Engineer: The target is an HMA domain-containing protein from Rhodospirillaceae: MTEQIFSVEGMTCGGCVASVERAILRVVPQARVTVELDSGRVGVTPPGDALAICDAVEAAGFGCKAA

The starting antibody Fv, with heavy (HC) and light (LC) chains each numbered sequentially: VH: EVQLVESGGGLVQPGGSLRLSCAASEFTFSKNWMSWVRQAPGKGLEWVSVIFSNGRIKYADSVKGRFTISRDNSKNTLYLQMNSLRAEDTGVYYCARREGPILAYWGQGTLVTVSS VL: DIQMTQSPSSLSASVGDRVTITCQASQDIDGDLNWYQQKPGKAPKLLIFDVTNLHTGVPSRFSASGSGTDFTFTISSLQPEDIATYYCHQFYTFPYTFGQGTRLEIK

Predicted complex (target, then binder):
Amino acid sequence: MTEQIFSVEGMTCGGCVASVERAILRVVPQARVTVELDSGRVGVTPPGDALAICDAVEAAGFGCKAA
Amino acid sequence: EVQLVESGGGLVQPGGSLRLSCAASEFTFSKNWMSWVRQAPGKGLEWVSVIFSNGRIKYADSVKGRFTISRDNSKNTLYLQMNSLRAEDTGVYYCARREGPILAYWGQGTLVTVSS
Amino acid sequence: DIQMTQSPSSLSASVGDRVTITCQASQDIDGDLNWYQQKPGKAPKLLIFDVTNLHTGVPSRFSASGSGTDFTFTISSLQPEDIATYYCHQFYTFPYTFGQGTRLEIK
């Protein structure tokens, strides 16, 4: 499966990774989520609805753009 | 050291307008996330609005269409334009810098009173 | 909107007491909950984020737990400087909502 990439802003601590992951799993419950804290790069496998993923990430308090 | 100072509060009649300002110091303002939170007298906290570093904006339903959040990066200032004010908009308005879901830095607040 | 209901609304306790405050969400919010402290005349201050994690500089007497809809905040040994109102805050979905607050006083 192709990894879907997002640019996520506002992840300034380790606990923020868990919050972003939880938000994405609400949209794609079986996804594998990878987070690069330094870059803000977030990978989602398998891909989901990019708009729904970003809406959930933003609701959790972070900025989101599909790459 | 992050410092946030709100101003622009005051007494206004229902239907009136006010513009709140939040002066920020000590950080790259354009890269940061800013939010407004309000507190009615003797009541709890209510989230009002957020502006993300990429320019996306969200509002609480209670203020949508009446309030406009904005920022001026050259002045390191966050704004809240409040139109069509109602008595229930009365309260202390805080600006806050976000770190993800965390409202990590808060200003001292500015009081808005909407009364005849 | 998600309603956050705190219990009790106020309480009075002695220095050294264990204090427990609860917060109940009107729907499952996963683990998307923070706790804030607001001292009289001051802005709120973050104490605990993501249910259990102490913010930098927060004393170890503060702790919290919970999941789903039921969350608990505890001060293991109350100190005089803990006089404040405490708020839970959900960030599961917009609009963000706070509990109505719990006012804590020292006898």

Analyst: All structures and effects of sequence changes here are inferred from computer predictions rather than measured.

Engineer: What does HC G100→N in CDR-H3 do?

Analyst: The starting design has no reliable docking, so the glycine's contacts are unknown. Predicted affinity decreases. The variant's placement is also uncertain, leaving no structural explanation.

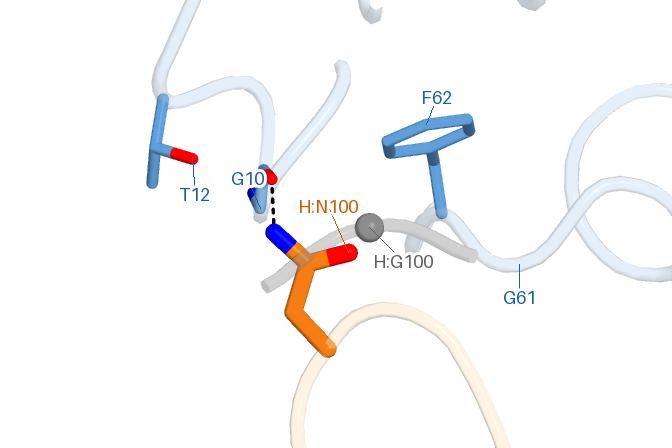
HC G100→N near target G10, G61 and F62, with the old side chain gray, the new orange and target residues blue. Dashes in these pictures mark polar contacts in a single prediction; the text counts only contacts that most of the models share.

Engineer: And LC Y92→A with LC F94→L, in CDR-L3?

Analyst: Neither aromatic residue has known partners. Predicted binding is weaker, and without a dependable complex, neither replacement can be singled out.

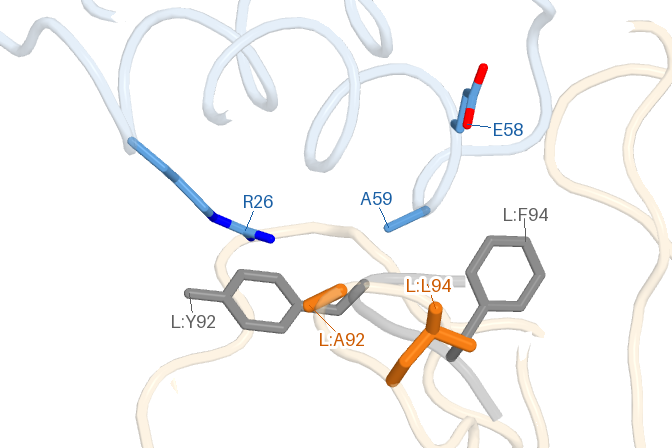
LC Y92→A and F94→L near target R26, E58 and A59.

Engineer: What about HC R56→K in CDR-H2?

Analyst: The arginine's contacts are likewise unknown. Predicted affinity is about the same. Lysine keeps the charge, docking remains unresolved, and the parent sequence stays.

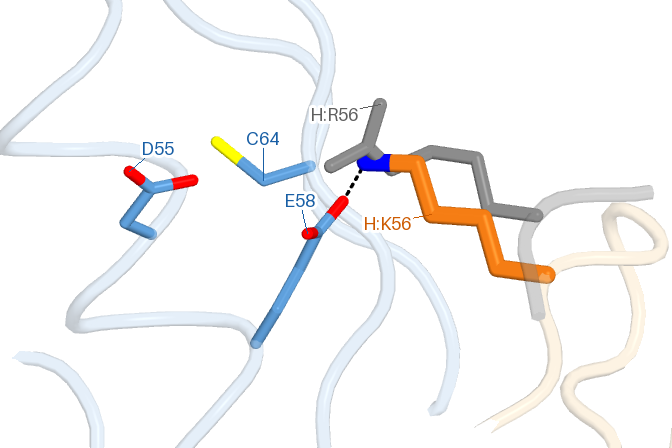
HC R56→K near target D55 and E58.

Engineer: And HC N54→H, in the same loop?

Analyst: The asparagine cannot be placed against the target either. Predicted binding hardly changes, and histidine, which settles no binding mode, is not kept.

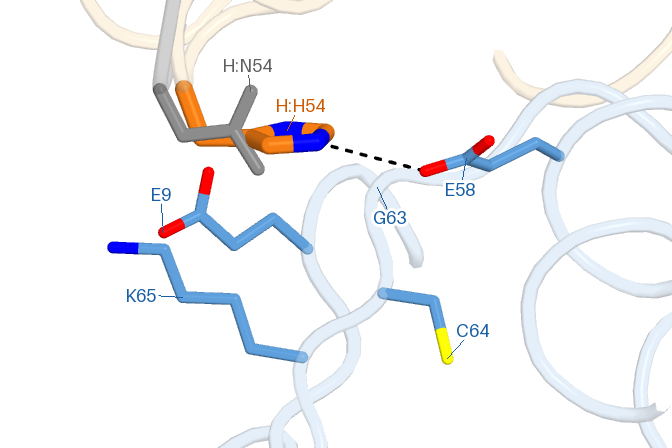
HC N54→H near target E9, C64 and K65.

Engineer: How about HC K58→H in CDR-H2 with HC P101→A in CDR-H3?

Analyst: Neither old residue has assignable contacts. Predicted affinity increases, and both replacements enter the parent sequence. A defined complex emerges: HC H58 rests against target D55 and hydrogen-bonds to target E58, while HC A101 grazes target A59, A60 and G61. Histidine may suit that acidic helix, or removing proline may relax CDR-H3; this trial cannot separate them.

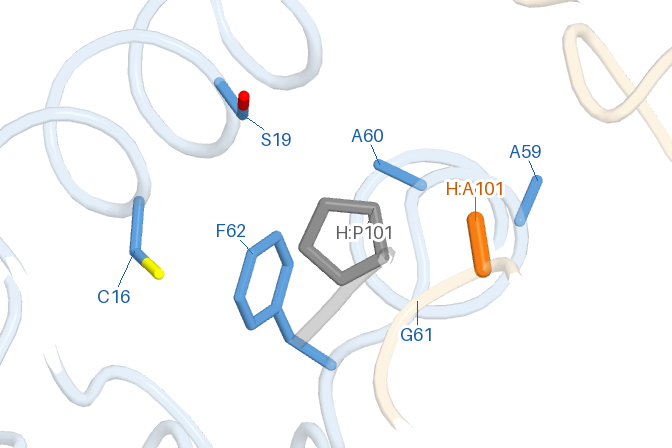
HC P101→A near target A59, A60 and G61.

Engineer: What happens with HC W33→N in CDR-H1?

Analyst: The tryptophan lies against target G61, F62 and G63. Predicted binding is essentially unchanged, so the parent sequence stands. Asparagine only brushes target E9 and G61. HC F52 gains packing against target F62, perhaps offsetting hydrogen bonds that HC N54 and R98 lose with the target backbone.

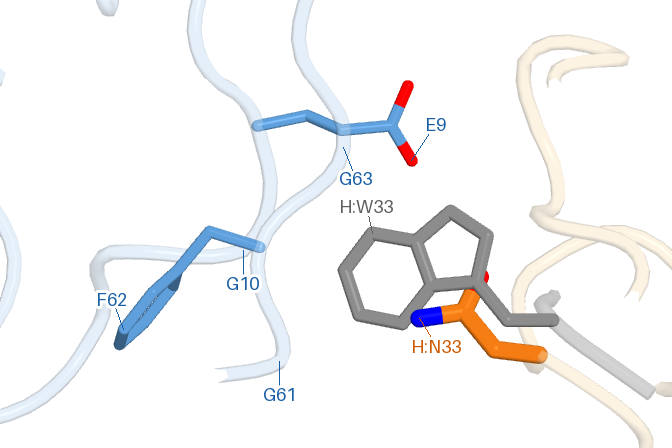
HC W33→N near target E9, G61 and F62.

Engineer: And HC R56→P with LC D30→Y in CDR-L1?

Analyst: HC R56 forms salt bridges with target D55 and E58, and LC D30 with target R26. Predicted affinity decreases sharply, and the docking becomes unreliable. Losing those charge pairs is a likely cause, though proline could also distort CDR-H2.

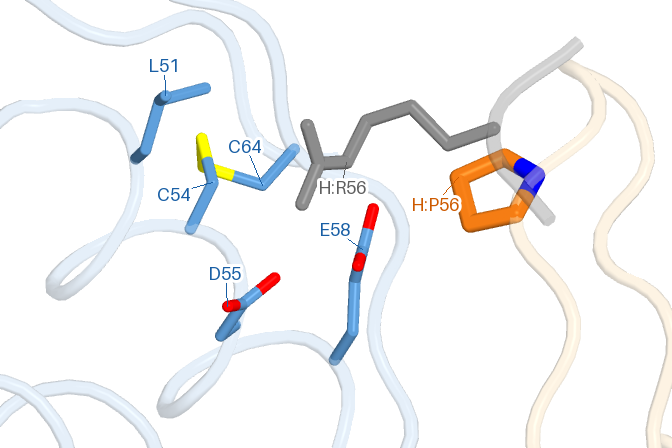
HC R56→P near target D55 and E58.

Engineer: What about HC W33→D with LC T93→K in CDR-L3?

Analyst: HC W33 covers target G61 to G63, while LC T93 just reaches target A59. Predicted binding is stronger, and both carry forward. HC D33 has no consistent target contact, LC K93 still only skims target A59, and HC R98 loses its bond to that alanine's backbone. These contacts don't explain the gain.

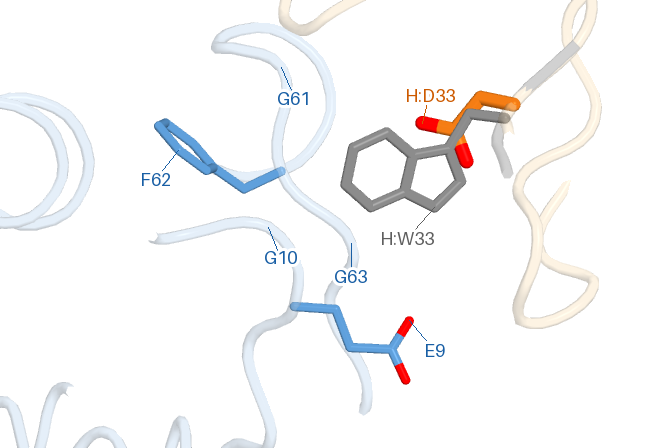
HC W33→D near target G61, F62 and G63.

Engineer: How does HC G100→N fare in this parent sequence?

Analyst: The glycine now lightly touches target G61. Predicted affinity increases, and the replacement is kept. Asparagine hydrogen-bonds to the backbone of target G10 and G61 and packs against target G61 and F62. This same replacement hurt the starting design, suggesting that its amide helps only once CDR-H3 is positioned beside these target loops.

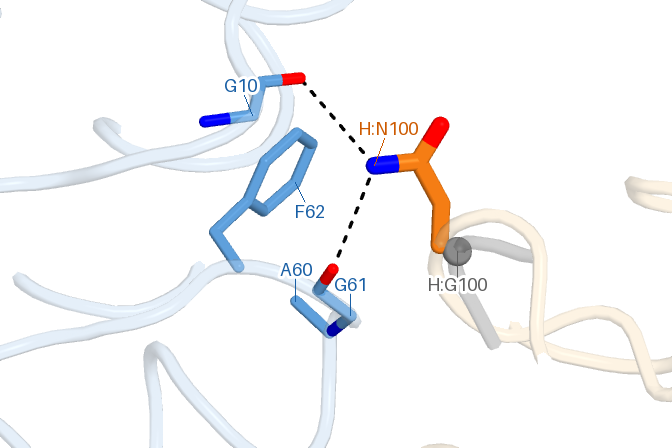
HC G100→N near target G10, G61 and F62.

Engineer: And next door, HC A101→F?

Analyst: The alanine makes glancing contact with target A59, A60 and G61. Predicted binding is weaker. Phenylalanine leans on target A60, but HC N100 loses its packing against target F62, so the ring may displace its neighbor.

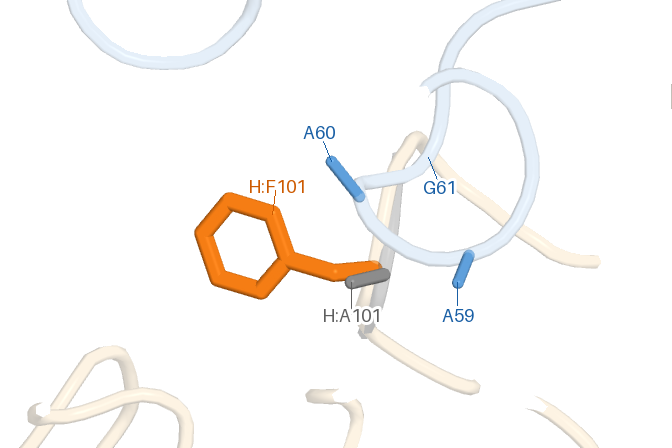
HC A101→F near target A59, A60 and G61.

Engineer: What does LC Y96→L in CDR-L3 do?

Analyst: The tyrosine packs against target A59 and hydrogen-bonds to its backbone. Predicted affinity increases, and leucine joins the parent sequence. It scarcely touches target A59, but HC R98 regains its bond to that backbone and HC S53 bonds to target E9, although LC Y92's backbone loses its bond to target R26. A smaller, nonpolar side chain may let the heavy chain settle more favorably.

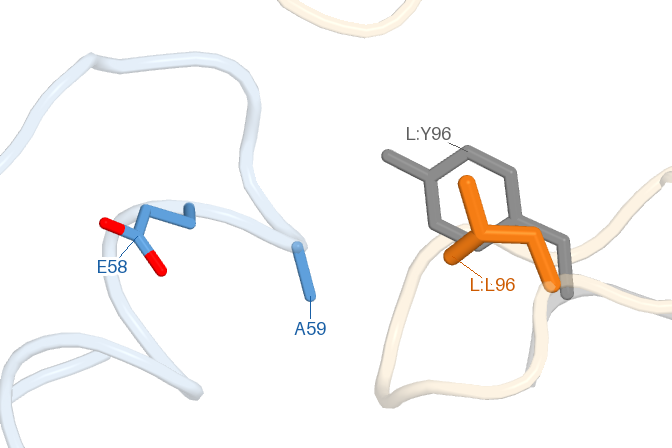
LC Y96→L near target E58 and A59.

Engineer: And LC G31→I in CDR-L1?

Analyst: The glycine has no persistent target partner. Predicted affinity holds about level, so glycine stays. Isoleucine meets target R22, but that contact apparently adds little.

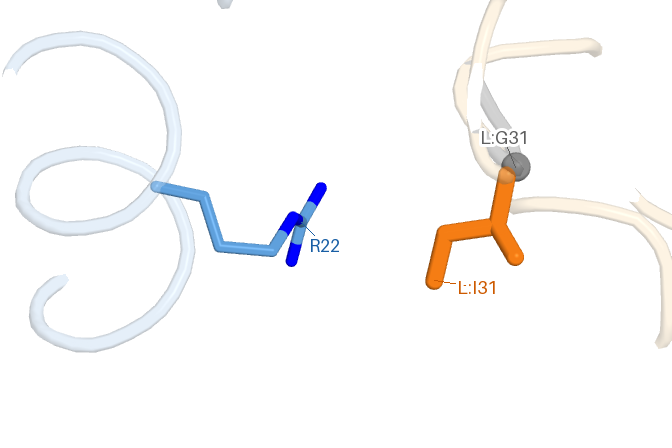
LC G31→I near target R22.

Engineer: What about LC F94→V?

Analyst: The phenylalanine sits against target E58 and A59. Predicted binding is much weaker, with no trustworthy docking. Short, branched valine probably cannot cover the helix surface as the ring does.

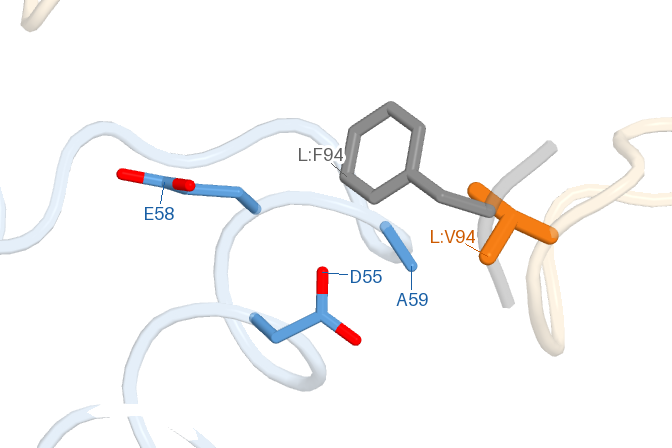
LC F94→V near target D55, E58 and A59.

Engineer: How about LC N53→K in CDR-L2 with LC L96→W?

Analyst: LC N53 has no stable target contact, and LC L96 only grazes target A59. Predicted affinity decreases greatly. The lysine finds no steady partner, while tryptophan packs against target A59 and bonds to its backbone. Despite added contacts with target G61 and R26, hydrogen bonds to the target backbone vanish: HC R98's to E58 and A59, and HC N100's to G10.

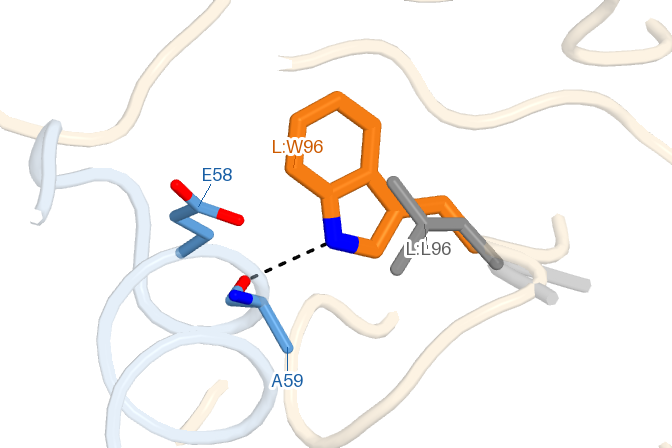
LC L96→W near target E58 and A59.

Engineer: And LC G31→I together with LC L96→W?

Analyst: Of the old residues, only the leucine reliably reaches the target, faintly, at A59. Predicted binding is again far weaker. Isoleucine meets target R22 and tryptophan engages target A59 as before. HC R98 switches to target G61, and the same backbone bonds disappear.

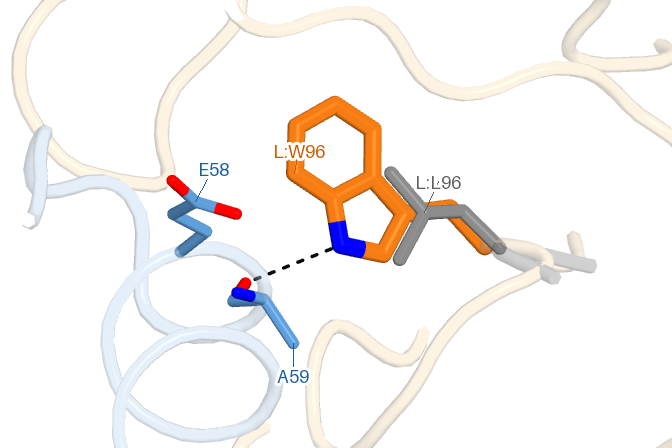
LC L96→W beside target E58 and A59.

Engineer: What does LC L96→W do alone?

Analyst: Starting from leucine's light touch on target A59, predicted affinity decreases steeply, so tryptophan alone suffices. It again packs and hydrogen-bonds at target A59 while HC R98 and N100 lose those same bonds. Its bulk probably pushes CDR-H3 out of position, costing more than its own contacts provide.

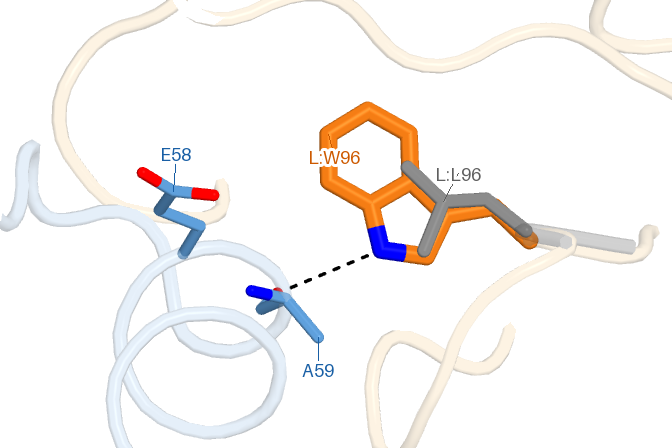
LC L96→W with target E58 and A59.

Engineer: And LC D30→W with LC F94→H?

Analyst: The aspartate pairs with target R26, and the phenylalanine covers target E58 and A59. Predicted binding is far weaker, and no clear binding mode remains. Either the lost salt bridge or the smaller, more polar ring could be responsible.

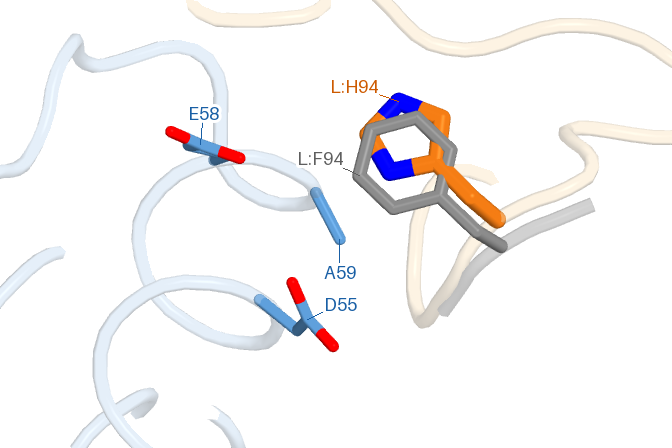
LC F94→H near target D55, E58 and A59.

Engineer: What about LC L96→T?

Analyst: The leucine just brushes target A59. Predicted affinity decreases. Threonine makes no lasting target contact, and may be too small or polar to fill this space.

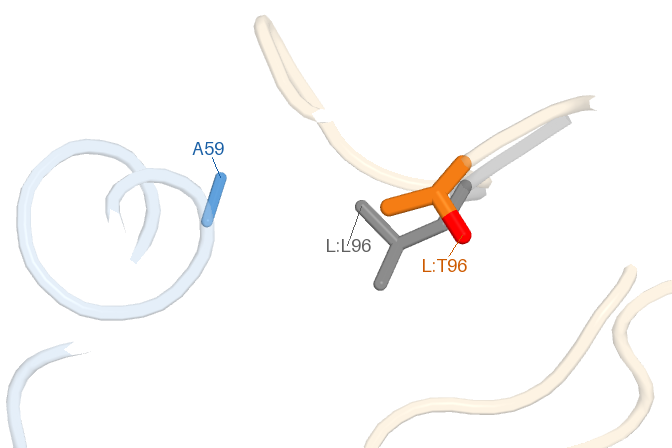
LC L96→T near target A59.

Engineer: Which design is best overall?

Analyst: The one carrying HC W33→D, K58→H, G100→N and P101→A, with LC T93→K and Y96→L. Its predicted binding is far stronger than the starting design's, with a confidently modelled interface: VH: EVQLVESGGGLVQPGGSLRLSCAASEFTFSKNDMSWVRQAPGKGLEWVSVIFSNGRIHYADSVKGRFTISRDNSKNTLYLQMNSLRAEDTGVYYCARRENAILAYWGQGTLVTVSS VL: DIQMTQSPSSLSASVGDRVTITCQASQDIDGDLNWYQQKPGKAPKLLIFDVTNLHTGVPSRFSASGSGTDFTFTISSLQPEDIATYYCHQFYKFPLTFGQGTRLEIK

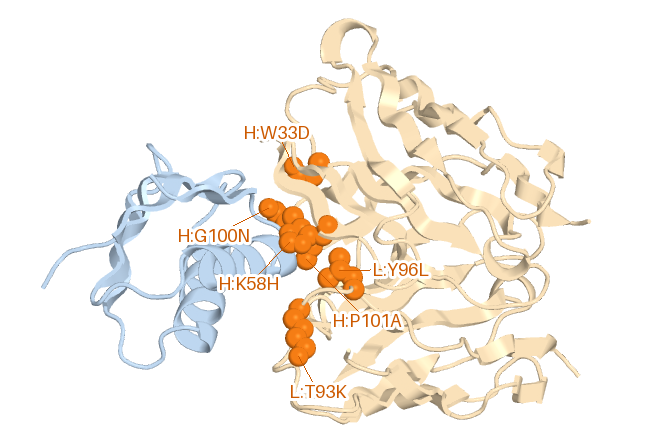
The whole final complex, with the target pale blue, the binder pale orange and side chains differing from the start as orange spheres.

Engineer: So what does this target want from a binder?

Analyst: The predictions favor complementary partners for its charged helices: HC R56 for target D55 and E58, HC H58 hydrogen-bonding to that glutamate, and LC D30 and D32 for target R26. They favor hydrogen-bond donors for its backbone: HC R98 at target E58 and A59, and HC N100 at target G10 and G61. HC S53 and N54 add polar contacts with target E9 and K65.

Aromatic packing comes from LC F94 on target E58 and A59, LC Y92 on target R26, and HC F52 on target E58, F62 and G63. The predictions also prefer small alanine at HC 101 and medium-sized, nonpolar leucine at LC 96. They disfavor bulky rings at those two positions, shrinking LC F94, and probably removing the salt bridges, though those were lost only in paired replacements.